Q: The target is imidazole glycerol phosphate synthase subunit HisH, from the Terrabacteria group: MIAVVDYGAGNLASVANALDRIGAPVEVTHDPEVIRTAQGVVVPGVGAAADTMKHLTSLQLTDVVRAVIASQTPYLGICMGMQVLLSRSYEGGEHPCLDVIPGSVKRLPSGQPIPHMGWNQVHQNGKHPLFAGIPDGTDFYFVHSYYADPEDREWIGSETDYGVRFTSAVCNGTVMGTQFHPEKSGHWGLKLLENFVAIVHEGLDQRTVAVDARHSRD

The starting binder is this nanobody, numbered sequentially along its chain: QVQLVESGGGVVQTGDSLMLSCTVSGHDFSGSIMGWFRQTPRKQREFVAAIFGVAGTAIYGNSVKGRFTVSRDNAKNMVYLRMNSLKPEDTAVYFCAVLNLKNRNRSYREAVDYWGQGTQVTVSS

Computed backbone of the complex, before any changes:
């Protein structure tokens, strides 16, 4: 079971539909207990990280999301769902975020149209399973005015050029996030989502063995 | 009505390779997740591999990872299992299956909507 966190994000339906199309076991929910016990968690989002943080806080979900990440449950943040992983965002003022990834969210530099809107190349950093079978430099769809700037390069799963070379994905173990929208990126977006579901199933094998070896297993 | 027909089973020696095929009819194959399972006497069916319909992502059980490869041909409504470096412990009846992972908190075996008839693979030492 993969929980898609429902805090009213504008791309919620698109994310849920893409996961449904690839056959993923999805529940769209804002129930903290369903999210806490999920086998994988997806946080969608558009707009500003501060608004996402406000909605998560009002639904009492910030601690649940931190707990999911701390327990090594696979997490995929899409757009704002990635940005809220950082310490803070400067969009609309200085706003604290989940502080999973030391660093900040900053405005794209002037000199090119903002928002960055359209297809652009994603240059992978390392060999994280989220990108398994995806060619380096593959185009994905972007729409954003701010970008994540992690302090530690270990978190950088991919980079993209748009006036600055910015972090387009974060990947570290079971914590994953994309600035681009895999739900709107065609075949390669769906491949990335399939890779996430595959990571969830691999994690299930490891966690289930640790909790109860007496029950039937796949 | 949905039918899954496996073929390619047989008797081989340790270290040999073998390819199983499954033809699927009566079902929307191109979007479906397909799987392979195997069963020895007095045991429940063991998950071997699965393959997604849309972008062809594969998942493997730990006992076969690195030795077996699952693939599909959506134009022919076929799914394949290439088994390399076969061992006597790979001896089993192998089943093709249509998976539905949309059921909450189910094992791979419980996620099966349709089973094939099975094909015997015997690996002699």
């Amino acid at each position: 079971m993969i929980a898609v966190v429902d805090y009213g994000a504008g791309n919620l339906a698109s994310v849920a539909n893409a996961l449904d199309r690839i056959g993923a076991p999805v529940e769209v929910t804002h129930d903290p207990e369903v999210i806490r016990t999920a086998q994988g968690v997806v946080v969608p989002g558009v707009g500003a990280a501060a608004d996402t943080m406000k909605h998560l806080t009002s639904l009492q979900l910030t601690d649940v999301v931190r707990a999911v990440i701390a327990s090594q449950t696979p997490y995929l943040g899409i757009c704002m769902g990635m940005q809220v992983l950082l310490s803070r965002s400067y969009e609309g003022g200085e706003h604290p975020c989940l502080d999973v990834i030391p660093g900040s969210v900053k405005r794209l530099p002037s000199g090119q149209p903002i928002p960055h809107m359209g297809w652009n190349q994603v240059h992978q950093n390392g060999k994280h399973p989220l990108f398994a079978g995806i060619p380096d430099g593959t185009d994905f769809y972007f729409v954003h005015s701010y970008y994540a700037d992690p302090e530690d390069r270990e978190w950088i799963g991919s980079e993209t050029d748009y006036g600055v070379r910015f972090t387009s994905a974060v990947c570290n173990g079971t914590v994953m996030g994309t600035q681009f929208h895999p739900e709107k990126s065609g075949h390669w977006g769906l491949k990335l989502l399939e890779n996430f579901v595959a990571i969830v199933h691999e994690g299930l094998d490891q966690r289930t063995v640790a909790v109860d070896a007496r029950h039937s297993r796949d | 009505q949905v039918q899954l027909v496996e073929s390619g089973g047989g008797v081989v020696q340790t270290g040999d390779s073998l390819m199983l095929s499954c033809t699927v009819s009566g079902h929307d194959f191109s979007g479906s997740i397909m799987g392979w399972f195997r069963q020895t006497p007095r045991k429940q069916r063991e998950f071997v591999a699965a393959i997604f319909g849309v972008a062809g992502t594969a998942i493997y059980g730990n006992s076969v990872k690195g030795r077996f490869t699952v693939s599909r041909d959506n134009a022919k409504n076929m799914v394949y299992l290439r088994m390399n470096s076969l061992k006597p412990e790979d001896t089993a009846v192998y089943f093709c299956a249509v998976l539905n992972l949309k059921n909450r908190n189910r094992s791979y075996r419980e996620a099966v909507d349709y089973w094939g008839q099975g094909t015997q693979v015997t690996v002699s030492s």

A: All structures and binding changes here are computed predictions, not laboratory measurements.

Q: The first step changes binder Thr57 to Glu, in CDR2. The threonine hydrogen-bonds to target Lys191 and Glu194. Is the variant predicted to bind more strongly than the reference, meaning the best design so far?

A: No, much more weakly, so the starting design stays. The variant has no reliable pose, but a negative charge beside target Glu194 would plausibly be repelled.

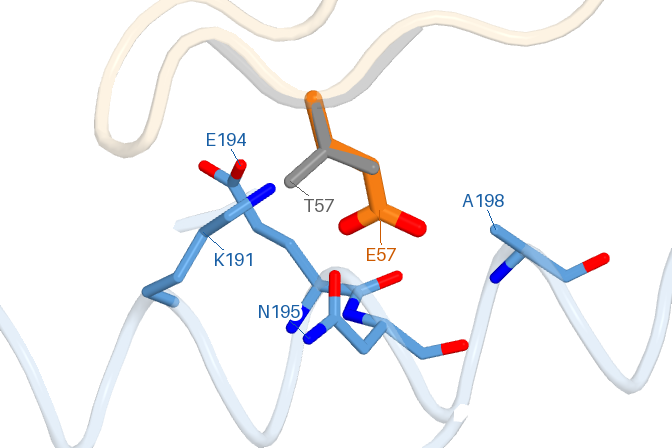
Thr57 to Glu, overlaid on the earlier pose, with the old side chain gray, the new one orange, and target Lys191, Glu194, Asn195 and Ala198 blue. Only one of the repeated predictions is pictured each time, with dashes for its possible hydrogen bonds; a bond that most other predictions lack is treated as absent in the text.

Q: Binder Phe52 rests against target Glu194 and Val197, while binder Asn105, in CDR3, grazes target Gln39. What's the predicted outcome of Phe52 to Leu with Asn105 to Gly?

A: A large improvement, and both carry forward. Leu52 keeps only target Glu194, and Gly105 has no stable contact, but binder Arg104 leaves target Met1 for His201 and Leu204. Glycine's flexibility may let CDR3 rearrange, though this step cannot separate the replacements.

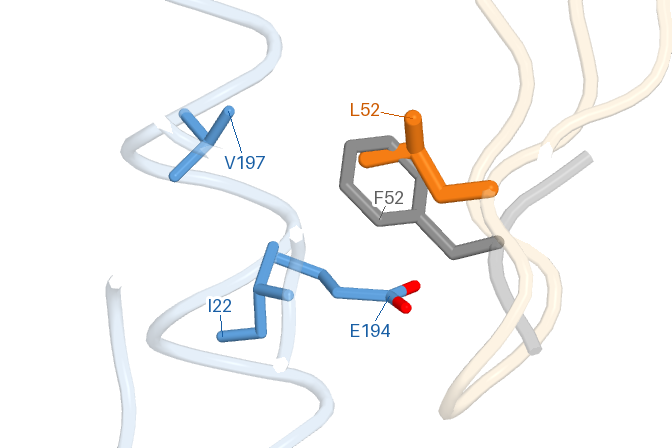
Phe52 to Leu, beside target Ile22, Glu194 and Val197.

Q: Binder Arg106 brushes target Thr208 and Val211. Is modelled binding tighter or looser after Arg106 to Phe?

A: Neither, really, so the reference stands. The ring only skims target Thr208. In this design, neither side chain seems buried enough to matter.

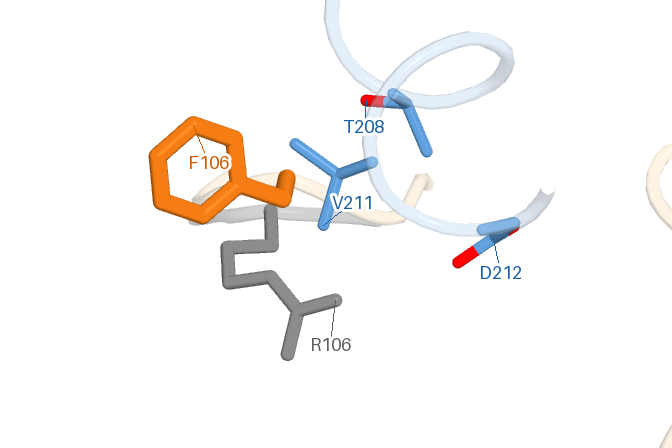
Arg106 to Phe, with target Thr208, Val211 and Asp212.

Q: Binder Gly56 hydrogen-bonds through its backbone to target Glu194, and binder Leu99 has no lasting target contact. Where is Gly56 to Asp with Leu99 to Ile predicted to land relative to the reference?

A: Far below it, with no dependable pose. Aspartate could strain the turn or repel target Glu194, although Ile99 may share the blame.

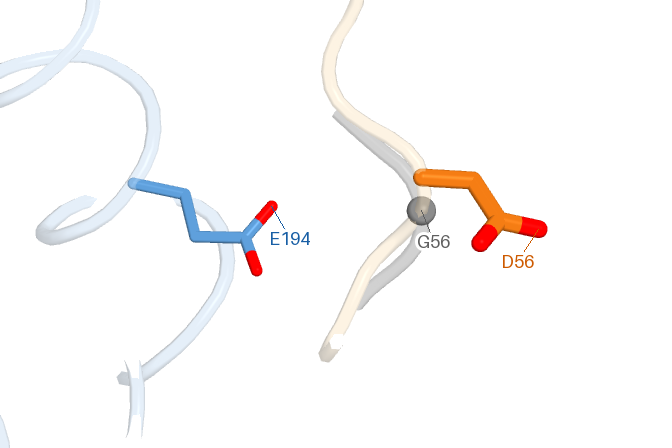
Gly56 to Asp, beside target Glu194.

Q: Binder Leu52 touches target Glu194, while binder Glu110 has no steady partner on the target. Up, down or flat: how does Leu52 to Phe with Glu110 to Asp affect predicted binding?

A: Up, and this becomes the reference. Phe52 regains target Val197, and binder Ile33 settles against target Gly23. Asp110 makes no steady contact. Fuller hydrophobic packing by the ring is a likely reason, though an indirect effect of Asp110 remains possible.

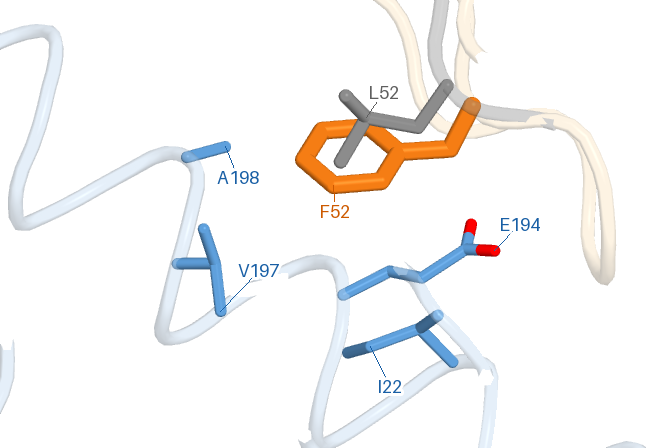
Leu52 to Phe, with target Ile22, Glu194, Val197 and Ala198.

Q: With binder Phe52 back against target Glu194 and Val197, is the Phe52 to Tyr variant expected to bind more strongly?

A: No, much more weakly. Tyrosine also reaches target Ile22 and Ala198, but binder Ile33 loses target Gly23, and binder Arg104 and Tyr108 lose hydrogen bonds to target His201 and Asp205, respectively. The added hydroxyl probably fits poorly in this largely nonpolar spot and unsettles the surrounding contacts.

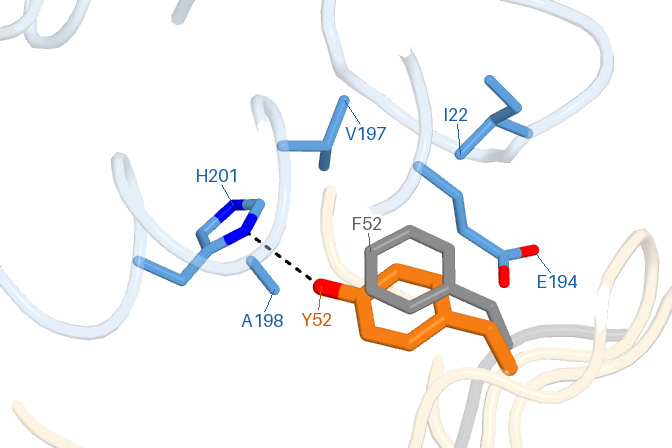
Phe52 to Tyr, among target Ile22, Glu194, Val197, Ala198 and His201.

Q: Binder Arg106 still only grazes target Thr208 and Val211. With Phe52 and Asp110 now in the binder, is predicted binding tighter or looser after Arg106 to Phe?

A: Tighter, making this the new reference. The pose shifts, and the ring nestles among target Ile2, Pro25, Val197, Val200 and Leu204. Binder Leu101 and Arg104 give up contacts with target His201, but the framework joins in: Tyr60 makes a backbone hydrogen bond to that histidine, and Lys65 a salt bridge to target Glu202. Burying the ring in a hydrophobic pocket likely drives the gain. The same replacement was neutral earlier, so its value depends on the rest of the binder.

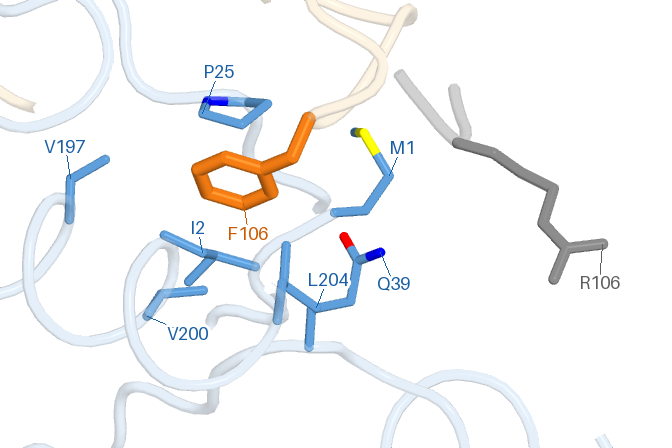
Arg106 to Phe, with the old binder overlaid on the new pose, among target Ile2, Pro25, Val197, Val200 and Leu204.

Q: Binder Ile33 lies against target Gly23, and binder Phe52 against target Glu194 and Val197. Is modelled binding tighter or looser after Ile33 to Val with Phe52 to Tyr?

A: Much looser. Val33 only brushes target Ile22, which Tyr52 now touches too, and binder Ile59 and Tyr60 lose target His201. Tyrosine already hurt on its own, so the shorter valine's share is unclear.

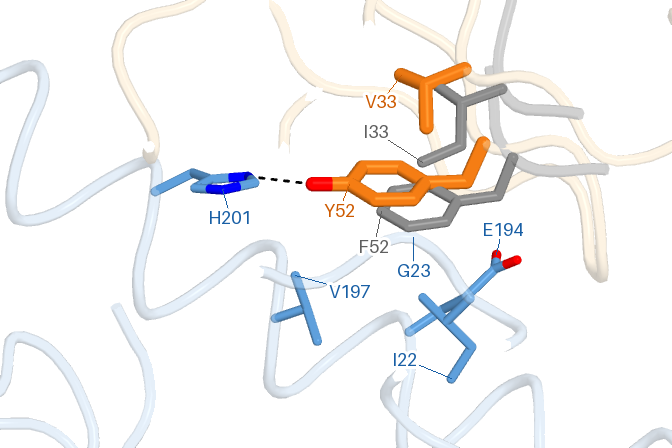
Phe52 to Tyr and Ile33 to Val, with target Ile22, Gly23, Glu194 and Val197.

Q: Binder Val54 sits against target Arg21, Ile22 and Leu190. Where is Val54 to Leu expected to land when paired with Phe52 to Leu, at the contact with target Glu194 and Val197?

A: Far below the reference. Leu54 gains a backbone hydrogen bond to target Glu194 but loses Leu190, and Leu52 loses target Val197. Both remain hydrophobic, which suggests that shape matters here.

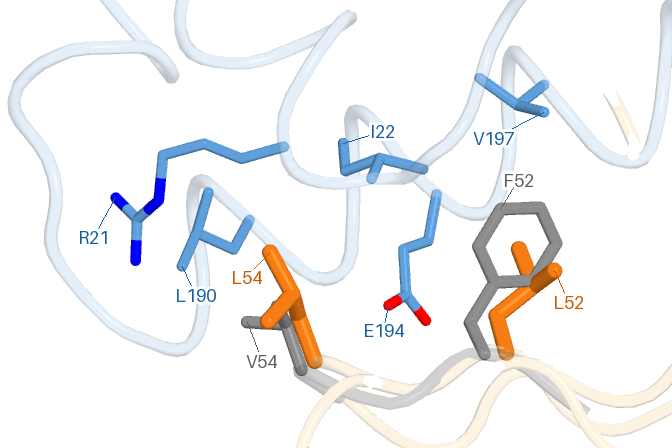
Val54 to Leu and Phe52 to Leu, with target Arg21, Ile22, Leu190, Glu194 and Val197.

Q: Binder Thr57 hydrogen-bonds to target Lys191 and Glu194, and binder Phe106 fills the hydrophobic pocket. Up, down or flat: what is predicted for Thr57 to Tyr with Phe106 to Val?

A: Sharply down, with no trustworthy pose to inspect. Tyrosine may be too bulky to reproduce threonine's bonds, and valine too small for the pocket.

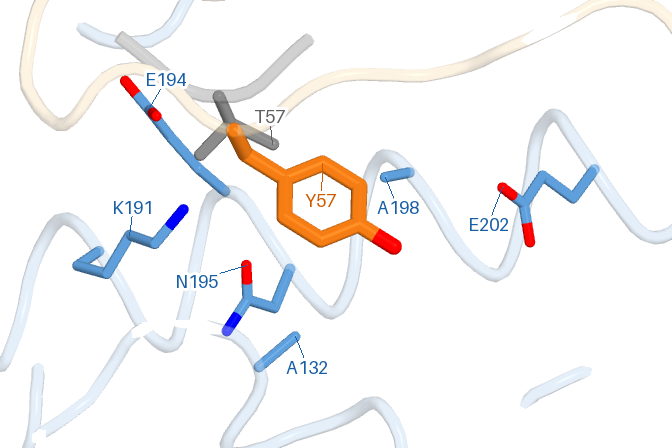
Thr57 to Tyr, near target Lys191, Glu194, Asn195 and Ala198.

Q: Binder Ile33 touches target Gly23, while binder Tyr108 leans on target His201 and hydrogen-bonds to it. Does Ile33 to Asn with Tyr108 to Asn give a stronger predicted binder?

A: No, a much weaker one. Asn33 hydrogen-bonds to the backbone of target Ile22, but Asn108 holds no stable contact, and binder Phe106 loses target Ile2. The new bond apparently cannot repay the lost packing.

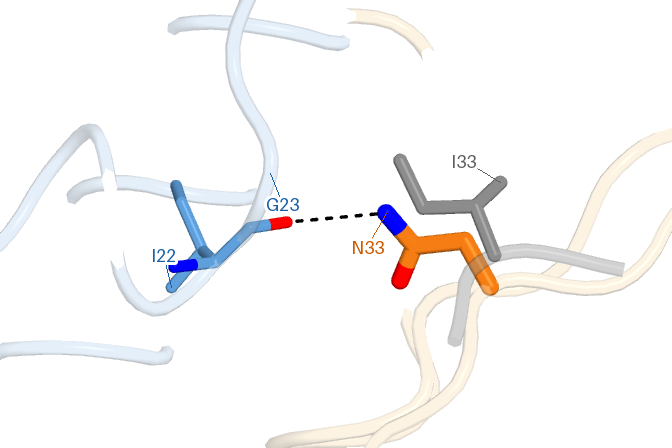
Ile33 to Asn, beside target Ile22 and Gly23.

Q: What's the computed binding outcome of binder Phe52 to Leu alone, replacing the ring that meets target Glu194 and Val197?

A: A reduction. Leucine again loses target Val197, and binder Ile33 loses target Gly23, though binder Leu101 and Arg104 regain target His201. The ring seems to fill this site better. That points to binder Gly105 as the source of the second step's gain, although the surrounding sequence differs.

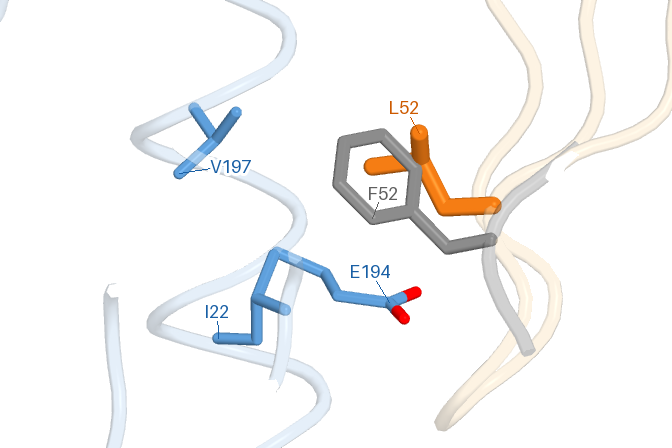
Phe52 to Leu, with target Ile22, Glu194 and Val197.

Q: Binder Ala55 touches target Lys191 and makes a backbone hydrogen bond to Glu194, while binder Tyr108 holds target His201. Is predicted binding tighter or looser after Ala55 to Leu with Tyr108 to His?

A: Much looser, and the pose is too uncertain for contacts to explain it. Leucine might crowd the target helix, or histidine might fall short of tyrosine's reach.

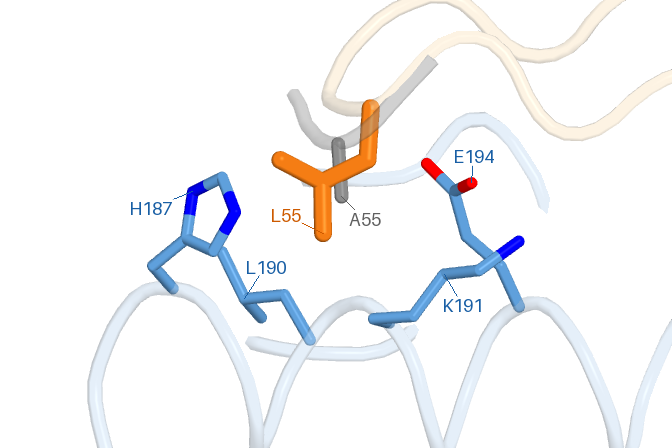
Ala55 to Leu, near target His187, Leu190, Lys191 and Glu194.

Q: Binder Leu101 rests on target Pro25, and binder Tyr108 on target His201. Where does the prediction put Leu101 to Arg with Tyr108 to Gly?

A: Far below the reference. In a shifted pose, Arg101 forms a salt bridge with target Asp20 and touches Gly23 and Pro25. But Gly108 has no steady contact, and binder Ile59 and Tyr60 also release target His201. Those losses probably outweigh the new charge pair.

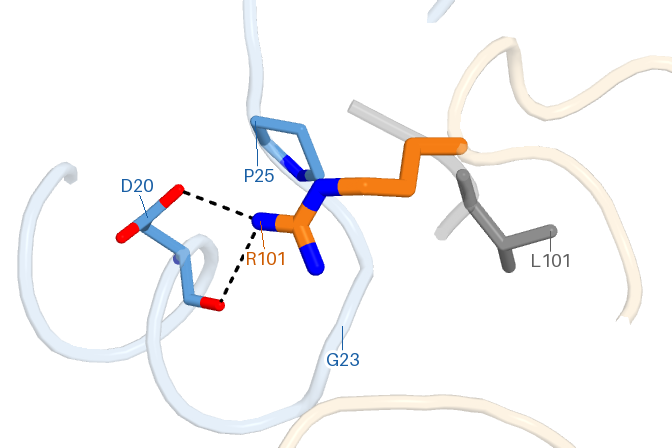
Leu101 to Arg, with target Asp20, Gly23 and Pro25.

Q: Starting again with binder Leu101 on target Pro25 and binder Phe106 in the pocket, does Leu101 to Asp with Phe106 to Met send predicted binding up, down or flat?

A: Far down. The pose shifts, Asp101 finds no lasting partner, and Met106 only skims target Pro25, Gln39 and Leu204. A charge likely suits this nonpolar surface poorly, and flexible methionine may not substitute for a flat ring.

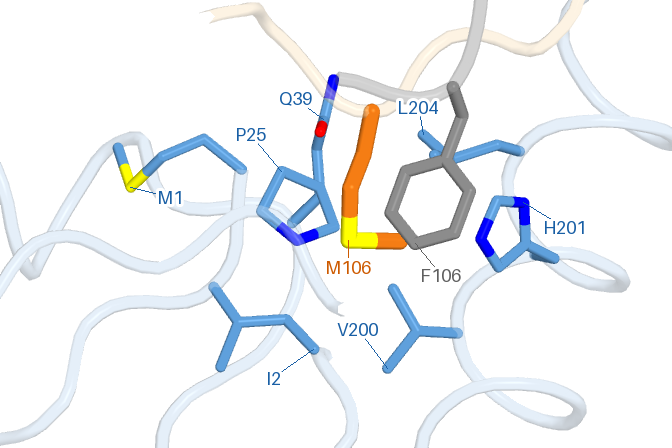
Phe106 to Met, with target Ile2, Pro25, Gln39, Val200 and Leu204.

Q: From those same contacts, what's the expected binding outcome of binder Leu101 to Phe with Phe106 to Asn?

A: A large reduction. Phe101 touches target Pro25 and His201, but Asn106 is out of the pocket, just brushing target Asp212. A ring at binder position 101 apparently cannot compensate for the one lost at 106.

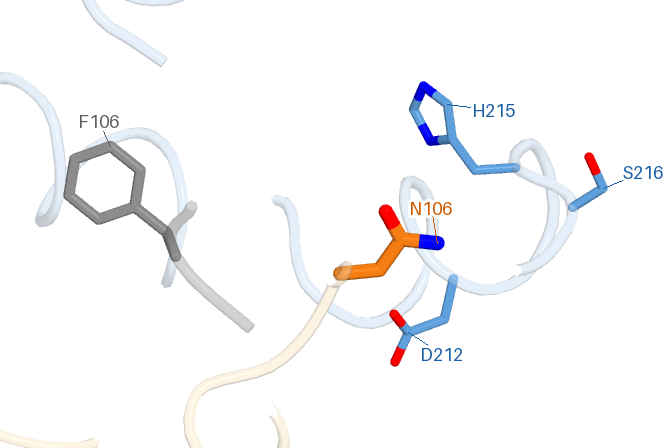
Phe106 to Asn, with the old binder overlaid on the new pose, near target Asp212, His215 and Ser216.

Q: Binder Phe52 meets target Glu194 and Val197, and binder Phe106 occupies the pocket. Is modelled binding tighter or looser after Phe52 to Tyr with Phe106 to Trp?

A: Much looser. The pose shifts, Tyr52 adds target Ile22 and Ala198, and Trp106 lies outside the pocket against target Thr208. Tryptophan may be too large, but Tyr52 was costly by itself, so the loss cannot be pinned on Trp106.

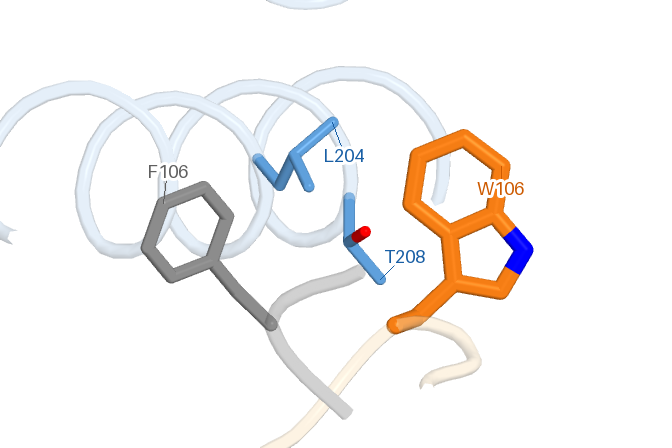
Phe106 to Trp, with the old binder overlaid on the new pose, beside target Leu204 and Thr208.

Q: Which design is best overall?

A: The reference from the seventh step, carrying Asn105 to Gly, Arg106 to Phe and Glu110 to Asp. It is predicted to bind far better than the start, with a confidently modelled interface: QVQLVESGGGVVQTGDSLMLSCTVSGHDFSGSIMGWFRQTPRKQREFVAAIFGVAGTAIYGNSVKGRFTVSRDNAKNMVYLRMNSLKPEDTAVYFCAVLNLKNRGFSYRDAVDYWGQGTQVTVSS

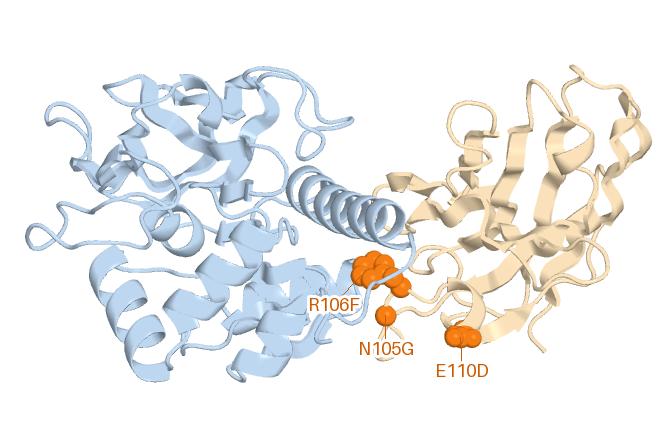
The whole final complex, with the target pale blue, the binder pale orange, and side chains that differ from the start as orange spheres.

Q: What does this target want from a binder?

A: The predictions favor phenylalanine at binder position 52, against target Glu194 and Val197, and at binder position 106, in the pocket of target Ile2, Pro25, Val197, Val200 and Leu204. Binder Gly105 probably helps CDR3 settle, while Asp110's role is unresolved.

They also favor keeping the binder's compact Val54, Ala55, Gly56 and Thr57, a stretch that hydrogen-bonds to target Glu194. Binder Ile33, Leu101 and Tyr108 supply packing against target Gly23, Pro25 and His201, respectively. Of these residues, only Thr57 is tested alone, so the other preferences are less certain.

The predictions disfavor tyrosine or leucine at binder position 52 and glutamate at 57. Paired replacements also argue against bulk or negative charge in that compact stretch, removing Tyr108, or exchanging Phe106 for a smaller, more polar or larger residue. New contacts elsewhere do not appear to make up for loosening these anchors.